# Fitting a minibinder to an HxlR family regulator

A phenylalanine lies at the heart of this site, on a target helix beside a hairpin of two strands. Its ring offers a binder a nonpolar surface, with arginines around it and a leucine out at the hairpin's tip. The target is a DNA-binding HxlR family transcriptional regulator from Acidobacteriaceae, possibly just one domain of it.

Target sequence: MSKTVAMSLRLDRVLLDQIAGQWTLLVLGALCDNEGRARFNAIKRAVPGISQKTLTQCLRQLERNGLVQRRVLTQSPLGVEYSFTKLGDTLETPVAALYEWTATYSAAVRAAQARYDGKTCKK

Starting design, a minibinder of 68 residues: GPTTYADFRRAFREALERTGGKVSADDASEYIFPYFAYRLPDGEWARFEKLWAEFERDLRAELARRAQ

Folding the sequences together gives this model.
């Protein structure tokens, strides 16, 4: 664990936009919670509110990025399974860190938002 | 071409054959839906979703009858 937060001066904004969307981060979290592999409907159940369409689009993008691979299961069990590639495995640490941060600080962030919105709304 | 109801039925027959007629509705749905959705053009989603809803109702009804 690094005590120093590494700040990249060369942030890849295109890649960040592709993986940091709310649905995509939740899909990545669901895969992390399932030891890096899960069938399509297991992922959908783990991300409440995601549609089949949105999940399909997220998984296509992750596969296009080389982060997830798709496998059709033709015996027991039947289905379509998605799993992290070796490159995708490198996402577990940053995704877990982001989830931990949101769990720790979400109440403080919401209080600040409410205070801001109260001032902005009155003006 | 666009996915049709017959494509879903063919995949369901395949799922039945592979499982000796013992596939659950959830496993059959797991096999069929994401397989066809994988390459679906964005403009075809509304049609595909209506077709899938109709087929999934028929799939579940047929599996329920087979379990009797």
């Amino acid at each position: 664990m690094s005590k120093t937060v590494a700040m990249s001066l060369r942030l890849d904004r295109v890649l960040l936009d592709q993986i940091a969307g709310q649905w995509t981060l939740l899909v990545l979290g669901a895969l992390c919670d399932n030891e890096g592999r899960a069938r399509f409907n297991a992922i959908k159940r783990a991300v409440p509110g995601i549609s089949q369409k949105t999940l399909t689009q997220c998984l296509r993008q992750l596969e296009r990025n080389g982060l997830v691979q798709r496998r059709v299961l033709t015996q027991s069990p039947l289905g379509v399974e998605y799993s992290f590639t070796k490159l995708g495995d490198t996402l577990e640490t940053p995704v877990a860190a982001l989830y931990e941060w949101t769990a720790t600080y979400s109440a403080a962030v919401r209080a600040a938002q409410a205070r801001y919105d109260g001032k902005t709304c009155k003006k | 071409g666009p996915t049709t109801y017959a494509d879903f039925r063919r995949a369901f027959r395949e799922a039945l054959e592979r499982t000796g007629g013992k596939v659950s509705a959830d496993d059959a749905s797991e096999y069929i839906f994401p397989y066809f959705a994988y390459r679906l053009p964005d403009g075809e989603w509304a049609r595909f979703e209506k077709l899938w809803a109709e087929f999934e109702r028929d799939l579940r009804a047929e599996l329920a009858r087979r379990a009797q």

Every structure and binding outcome here was predicted by computation, and none was measured in an assay.

The starting design laid its second helix across that phenylalanine, target Phe40. Its first helix reached the hairpin tip at target Thr74 and Leu78, while its third met the target helix carrying Lys53, Thr56, Gln57 and Arg60. Each variant was made from the best design so far, the working design, and compared with it. Changes are always to the binder, and target residues are marked as such.

## The second helix and its flanks

The first variant had phenylalanine in place of binder Leu40, a loop residue whose backbone hydrogen-bonded to target Arg60. Its predicted binding strength was lower than the working design's, so leucine stayed. The backbone bond survived, but Asp27 lost its salt bridge to target Arg39 and Tyr31 left target Thr74. The larger ring may have shifted the binder's seating.

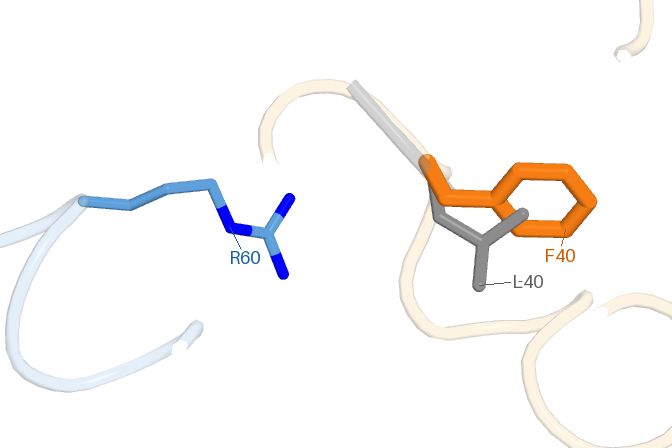
Phenylalanine in place of binder Leu40, near target Arg60, with the old side chain gray, the new one orange and target residues blue. Here and below, any dashes link polar atoms that lie close in one sampled model; only those that persist from model to model count as bonds in the text.

Next came histidine in place of Arg18, leucine in place of Tyr31, phenylalanine in place of Tyr35 and asparagine in place of Tyr38. On the target, Arg18 had touched Thr74, Tyr31 both Thr74 and Leu78, and Tyr35 Val72; Tyr38 had lain against Glu63 and Arg70, with hydrogen bonds to Glu63 and Arg60. The working design was predicted to be about matched as a binder, and it was kept. His18 and Phe35 only grazed the target, Leu31 met target Gly79, and Asn38 retained only target Arg70. The old side chains were perhaps contributing little, though gains and losses could have cancelled.

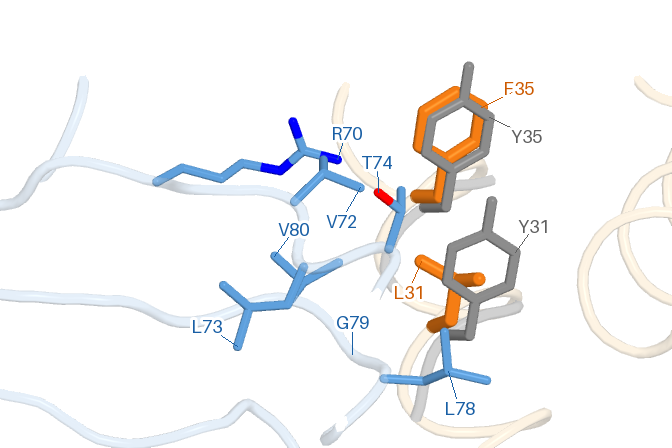
Leucine in place of Tyr31 and phenylalanine in place of Tyr35, with target Arg70, Val72, Thr74, Leu78, Gly79 and Val80.

Another variant combined lysine in place of Arg18, valine in place of Glu30, tryptophan in place of Phe33 and phenylalanine in place of Trp45. Arg18 had rested on target Thr74, while Glu30 had formed a salt bridge with target Arg39 and hydrogen bonds to the backbone of target Asn41 and Val80. Phe33 had touched target Phe40 and Gln52, and Trp45 target Lys53 and Thr56. This binder was computed to bind far more weakly and was dropped. Lys18 moved to target Leu78, Trp33 added a hydrogen bond to target Thr56, and Phe45 touched target Lys53 and Gln57. Val30 lost the salt bridge and the bond to target Asn41, a plausible cause that could not be separated from the other changes.

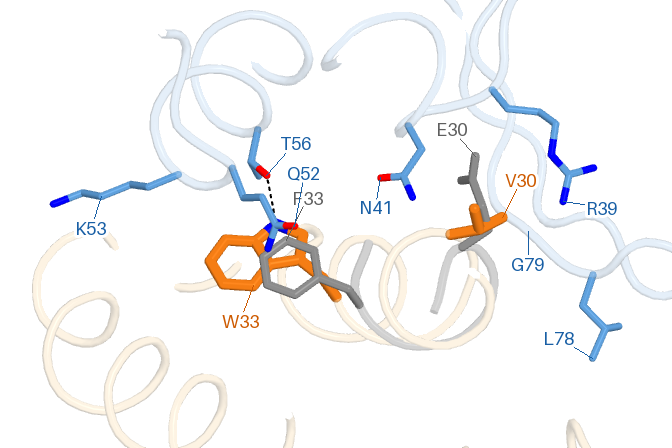
Valine in place of Glu30 and tryptophan in place of Phe33, with target Arg39, Asn41, Gln52, Lys53 and Thr56.

## The third helix, away from the target

Aspartate was then tried in place of Glu56, which had no steady contact with the target. Predicted recognition of the target was intact, and the working design stood. Asp56 made no steady contact either, as one might expect of a shorter acid outside the interface. Elsewhere, Ser29 gained a hydrogen bond to target Asn41 and Tyr31 lost touch with target Thr74.

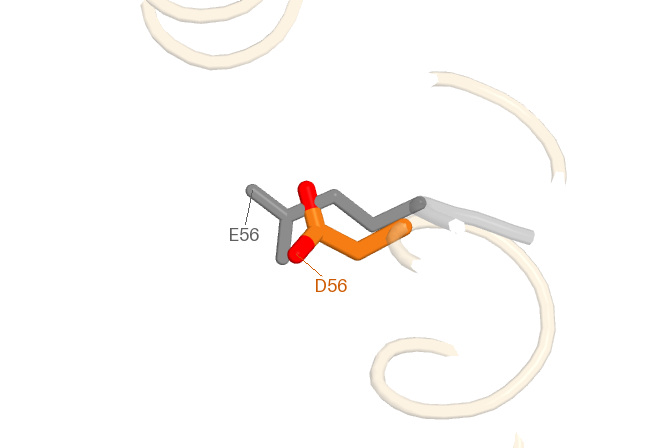
Aspartate in place of Glu56, with no target residue near enough to be drawn.

## The center of the site

The following variant put aspartate in place of Pro34, which sat within the second helix against target Phe40 and Val80. Predicted binding strength was far higher, and this became the working design. Asp34 kept target Val80, formed a salt bridge with target Arg70 and hydrogen-bonded to target Tyr82. Val23 and Asp27 also settled against target Leu78. The new polar pairs may have helped, but so may the removal of proline, which lacks the amide hydrogen needed for regular helical bonding.

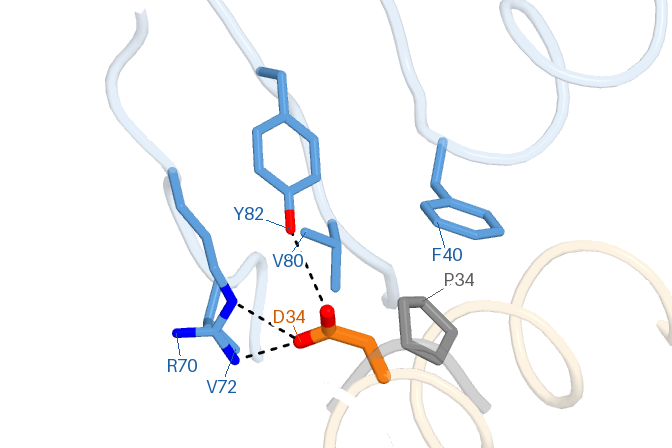
Aspartate in place of Pro34, with target Phe40, Arg70, Val80 and Tyr82.

Threonine in place of Val23, phenylalanine in place of Asp26, lysine in place of Glu30 and asparagine in place of Asp34 went in together. Val23 had touched target Leu78, Asp26 had made a backbone hydrogen bond with target Asn41, and Glu30 and Asp34 had paired with target Arg39 and Arg70, respectively. The working design was predicted to be much the better binder and remained. The variant could not be placed reliably on the target, so its contacts are unknown. Removing acids and adding a lysine probably suited this arginine-rich surface poorly.

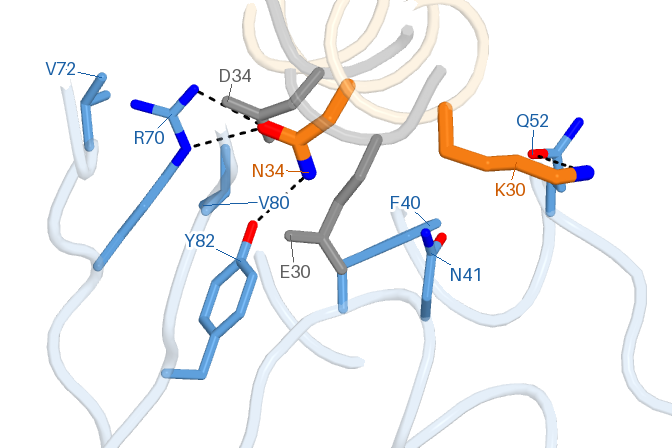
Lysine in place of Glu30 and asparagine in place of Asp34, with target Phe40, Asn41, Arg70, Val80 and Tyr82.

## The start of the third helix

Glutamate was put in place of Asp42, which in this working design only brushed target Gln57. The variant was computed to bind about as strongly and was not adopted. The longer side chain reached a salt bridge with target Lys53 and a hydrogen bond with target Gln57. Such pairs at the rim compete with water, which may be why they brought no clear gain.

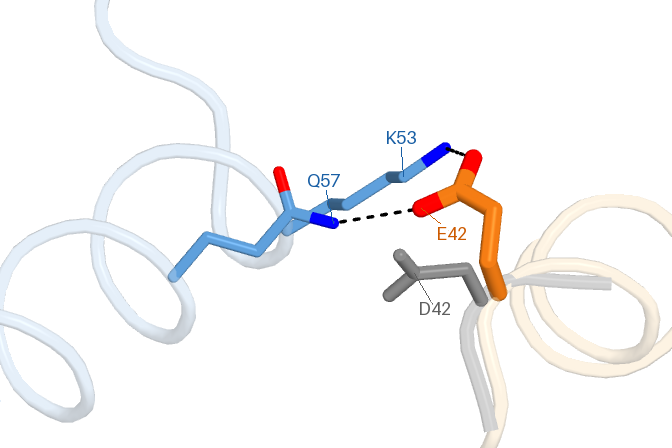
Glutamate in place of Asp42, with target Lys53 and Gln57.

## Along the hairpin

The next variant carried leucine in place of Arg18, valine in place of Asp34, histidine in place of Tyr35 and proline in place of Ala46. Arg18 had been skimming target Thr74 and Gln75, and Asp34 had engaged target Arg70, Val80 and Tyr82; Tyr35 and Ala46 had no steady contacts. Predicted recognition was better, and all four changes entered the working design. Leu18 lay against target Thr74 and Leu78, and Val34 against target Phe40 and Val80, while His35 and Pro46 made no steady contact. Added nonpolar packing is a likely explanation, though no single change can be credited. Evidently the salt bridge from position 34 was dispensable.

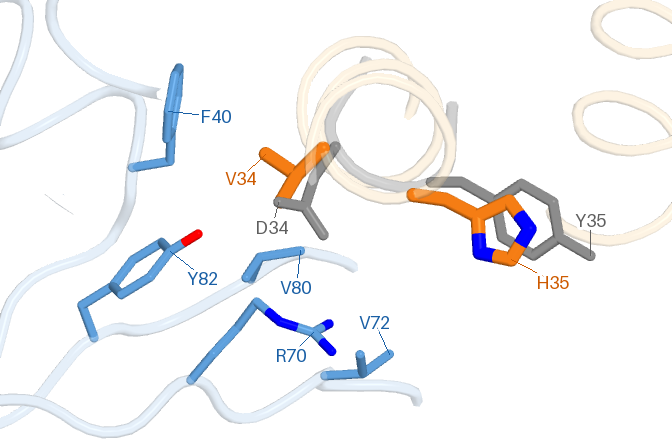
Valine in place of Asp34 and histidine in place of Tyr35, with target Phe40, Arg70, Val72, Val80 and Tyr82.

Glutamate then went in place of Asp27, which paired with target Arg39 and touched target Leu78. Predicted binding strength seemed level with the working design's, and aspartate stayed. Glu27 gave up the salt bridge and lay along target Pro77 and Leu78. Meanwhile Asp26 gained a hydrogen bond to target Asn41 and a salt bridge to target Arg45, which may have compensated.

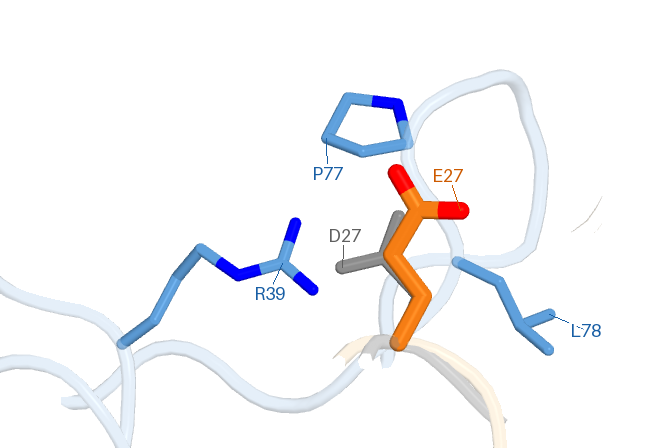
Glutamate in place of Asp27, with target Arg39, Pro77 and Leu78.

## The rim beside target Arg60

Glutamate in place of Asp42 was tried again, now in a design where the aspartate formed a salt bridge with target Arg60. The prediction had the two binders about evenly matched, so nothing changed. Glu42 once more engaged target Lys53 and Gln57, apparently trading one basic partner for another of similar worth.

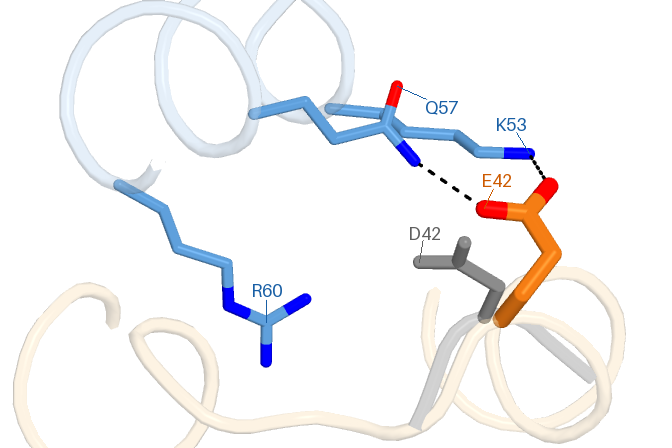
Glutamate in place of Asp42, with target Lys53, Gln57 and Arg60.

## Between target Phe40 and the hairpin

Another variant had proline in place of Val34, which rested on target Phe40 and Val80. It was computed to bind far more weakly, and valine was retained. Pro34 touched both residues and even added a backbone hydrogen bond to target Arg70. Farther back, however, Val23 left target Leu78, Asp26 lost its bond to target Asn41, and Glu30 lost its salt bridge. Since both aspartate and valine fared better here, proline's effect on the shape of the helix seems the likeliest cause.

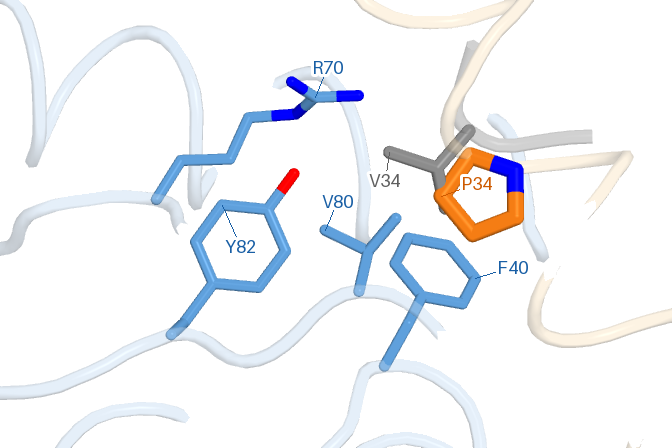
Proline in place of Val34, with target Phe40, Arg70, Val80 and Tyr82.

Phenylalanine in place of Val23, glutamate in place of Asp27, arginine in place of Tyr31 and leucine in place of Asp42 followed. The first three had surrounded target Leu78, with Tyr31 also covering target Val72 and Gly79; Asp27 and Asp42 had paired with target Arg39 and Arg60. Predicted recognition was poorer, and the variant was set aside. Phe23, Glu27 and Arg31 kept the hairpin contacts, but both salt bridges went, Leu42 scarcely reached target Gln57, and Thr19 left target Leu78. Glu27 alone had been tolerated, so the cost probably came from the others or their combination.

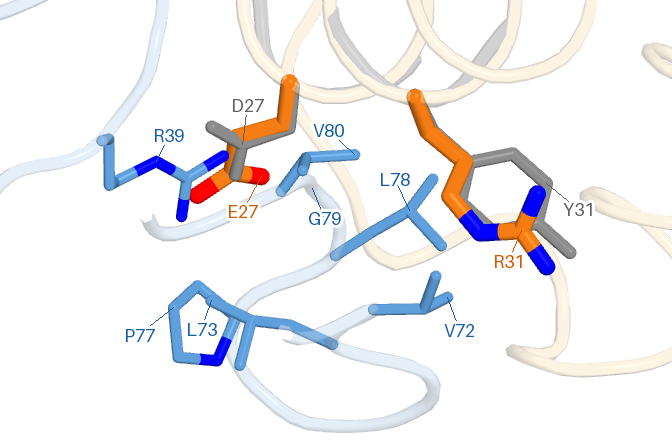
Arginine in place of Tyr31 and glutamate in place of Asp27, with target Arg39, Val72, Pro77, Leu78 and Gly79.

Isoleucine was then put in place of Glu30, which lay among target Arg39, Phe40, Asn41 and Gly79, pairing with the arginine and hydrogen-bonding to the backbone of target Asn41 and Val80. Predicted binding strength was far lower, so glutamate stayed. Ile30 touched only target Phe40 and Gln52, and the polar links from Asp26 and Asp27 disappeared too. A hydrocarbon side chain cannot replace a carboxylate's bonds, and their loss seems to have loosened this end of the helix.

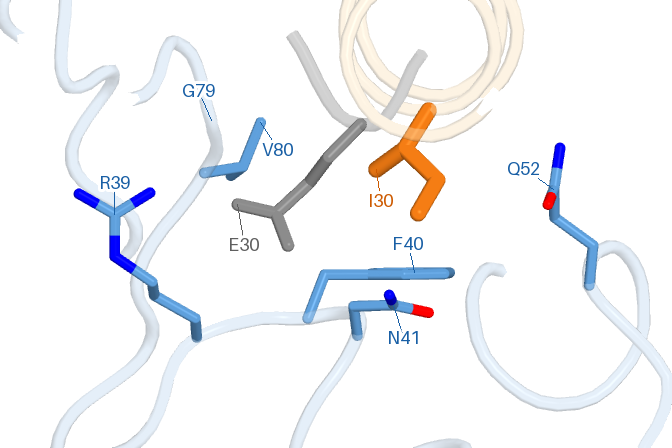
Isoleucine in place of Glu30, with target Arg39, Phe40, Asn41, Gln52, Gly79 and Val80.

The next set was threonine in place of Leu18, serine in place of Tyr31, methionine in place of Val34 and aspartate in place of Ala37. Leu18 and Tyr31 had covered the hairpin tip, Val34 had touched target Phe40 and Val80, and Ala37's backbone had bonded to target Arg60. The working design was predicted to be the better binder by far and was kept. Thr18 and Ser31 covered less of the hairpin, while Met34 spread to target Arg70 and Tyr82 and Asp37 hydrogen-bonded to target Thr56. Phe33 came off target Phe40, and Asp42 off target Arg60. Thinner packing at the tip and crowding at the center could both have contributed.

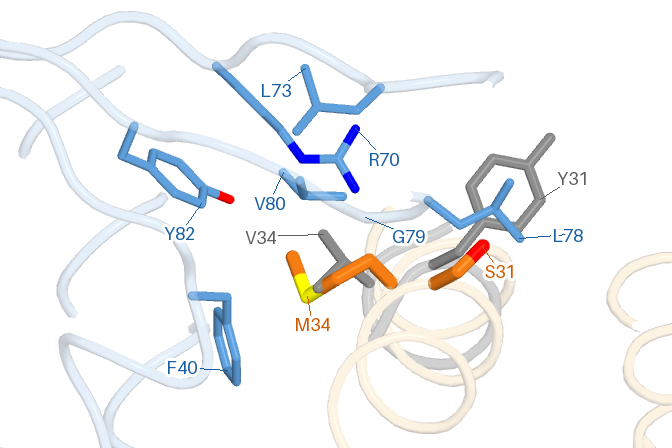
Methionine in place of Val34 and serine in place of Tyr31, with target Phe40, Arg70, Leu78, Val80 and Tyr82.

Methionine was also tried in place of Glu30, the partner of target Arg39 and the nearby backbone. This binder was computed to bind much more weakly and was discarded. Met30 lay against target Phe40, Asn41, Lys44 and Gln52 without any polar bond, and Asp26 and Asp27 again lost theirs. Unbranched methionine fared poorly just as isoleucine had, pointing to the missing carboxylate more than to shape.

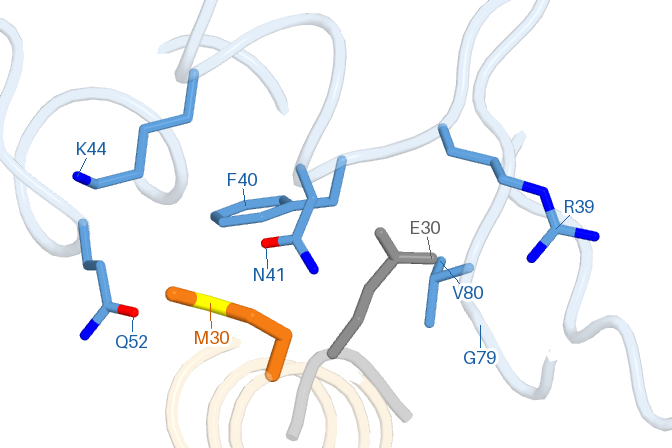
Methionine in place of Glu30, with target Arg39, Phe40, Asn41, Lys44 and Gln52.

## From target Arg39 across to Arg60

Leucine was placed at each of Glu30, Phe33 and Ala37, along with phenylalanine in place of binder Leu40. Glu30 had held its network around target Arg39, Phe33 had touched target Phe40 and Gln52, and the backbones of Ala37 and Leu40 had bonded to target Arg60. Predicted recognition was far poorer, leaving the working design in place. No trustworthy complex emerged. Losing Glu30 might have sufficed, judging by the single changes there.

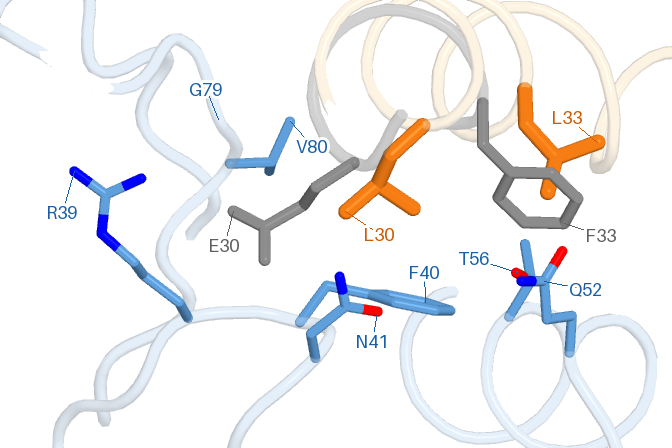
Leucine in place of both Glu30 and Phe33, with target Arg39, Phe40, Asn41, Gln52 and Thr56.

Arginine was tried in place of Ala37, whose backbone hydrogen-bonded to target Arg60. Predicted binding strength was far lower, and alanine stayed. The binding arrangement was too uncertain to read contacts from. Limited room is a reasonable guess, since the variants with aspartate or leucine here also did poorly, albeit alongside other changes. Repulsion from target Lys53 and Arg60 may have added to it.

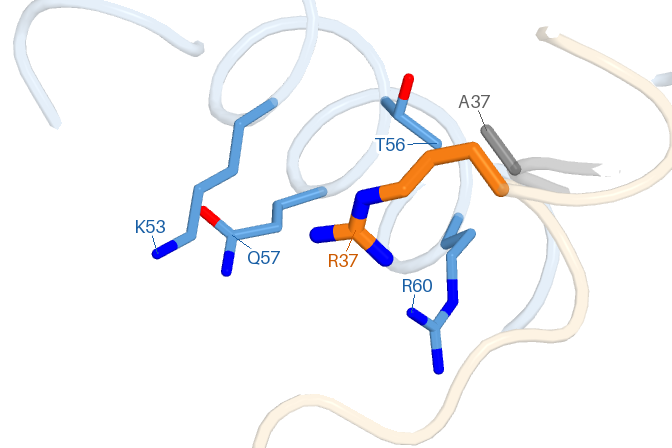
Arginine in place of Ala37, with target Lys53, Thr56, Gln57 and Arg60.

## What the target asks of a binder

The best design overall carried leucine in place of Arg18, valine in place of Pro34, histidine in place of Tyr35 and proline in place of Ala46. It was predicted to bind far better than the start, with a confidently modelled interface.

Final design: GPTTYADFRRAFREALELTGGKVSADDASEYIFVHFAYRLPDGEWPRFEKLWAEFERDLRAELARRAQ

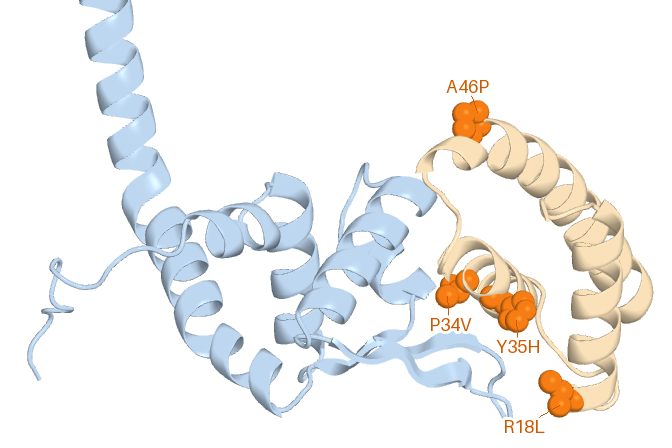
The final complex, with the target pale blue, the binder pale orange and side chains that differ from the start as orange spheres.

The predictions favor a second helix anchored by Glu30, with its carboxylate engaging target Arg39 and the neighboring backbone. Beside it, they favor Phe33 and a compact Val34 over target Phe40, although aspartate at 34 also did far better than proline. At the hairpin tip, the favored design gathered Leu18, Thr19, Val23 and Tyr31 around target Leu78, suggesting a preference for nonpolar cover, though none of these was tested alone.

At the other end, the predictions favor a small Ala37 and leucine at binder position 40, whose backbones join that of Tyr38 in holding target Arg60, while Trp45 rests on target Lys53 and Thr56. Either acid served at positions 27 and 42. The changes to avoid are a nonpolar residue at 30, proline at 34, arginine at 37 and, less severely, phenylalanine at 40.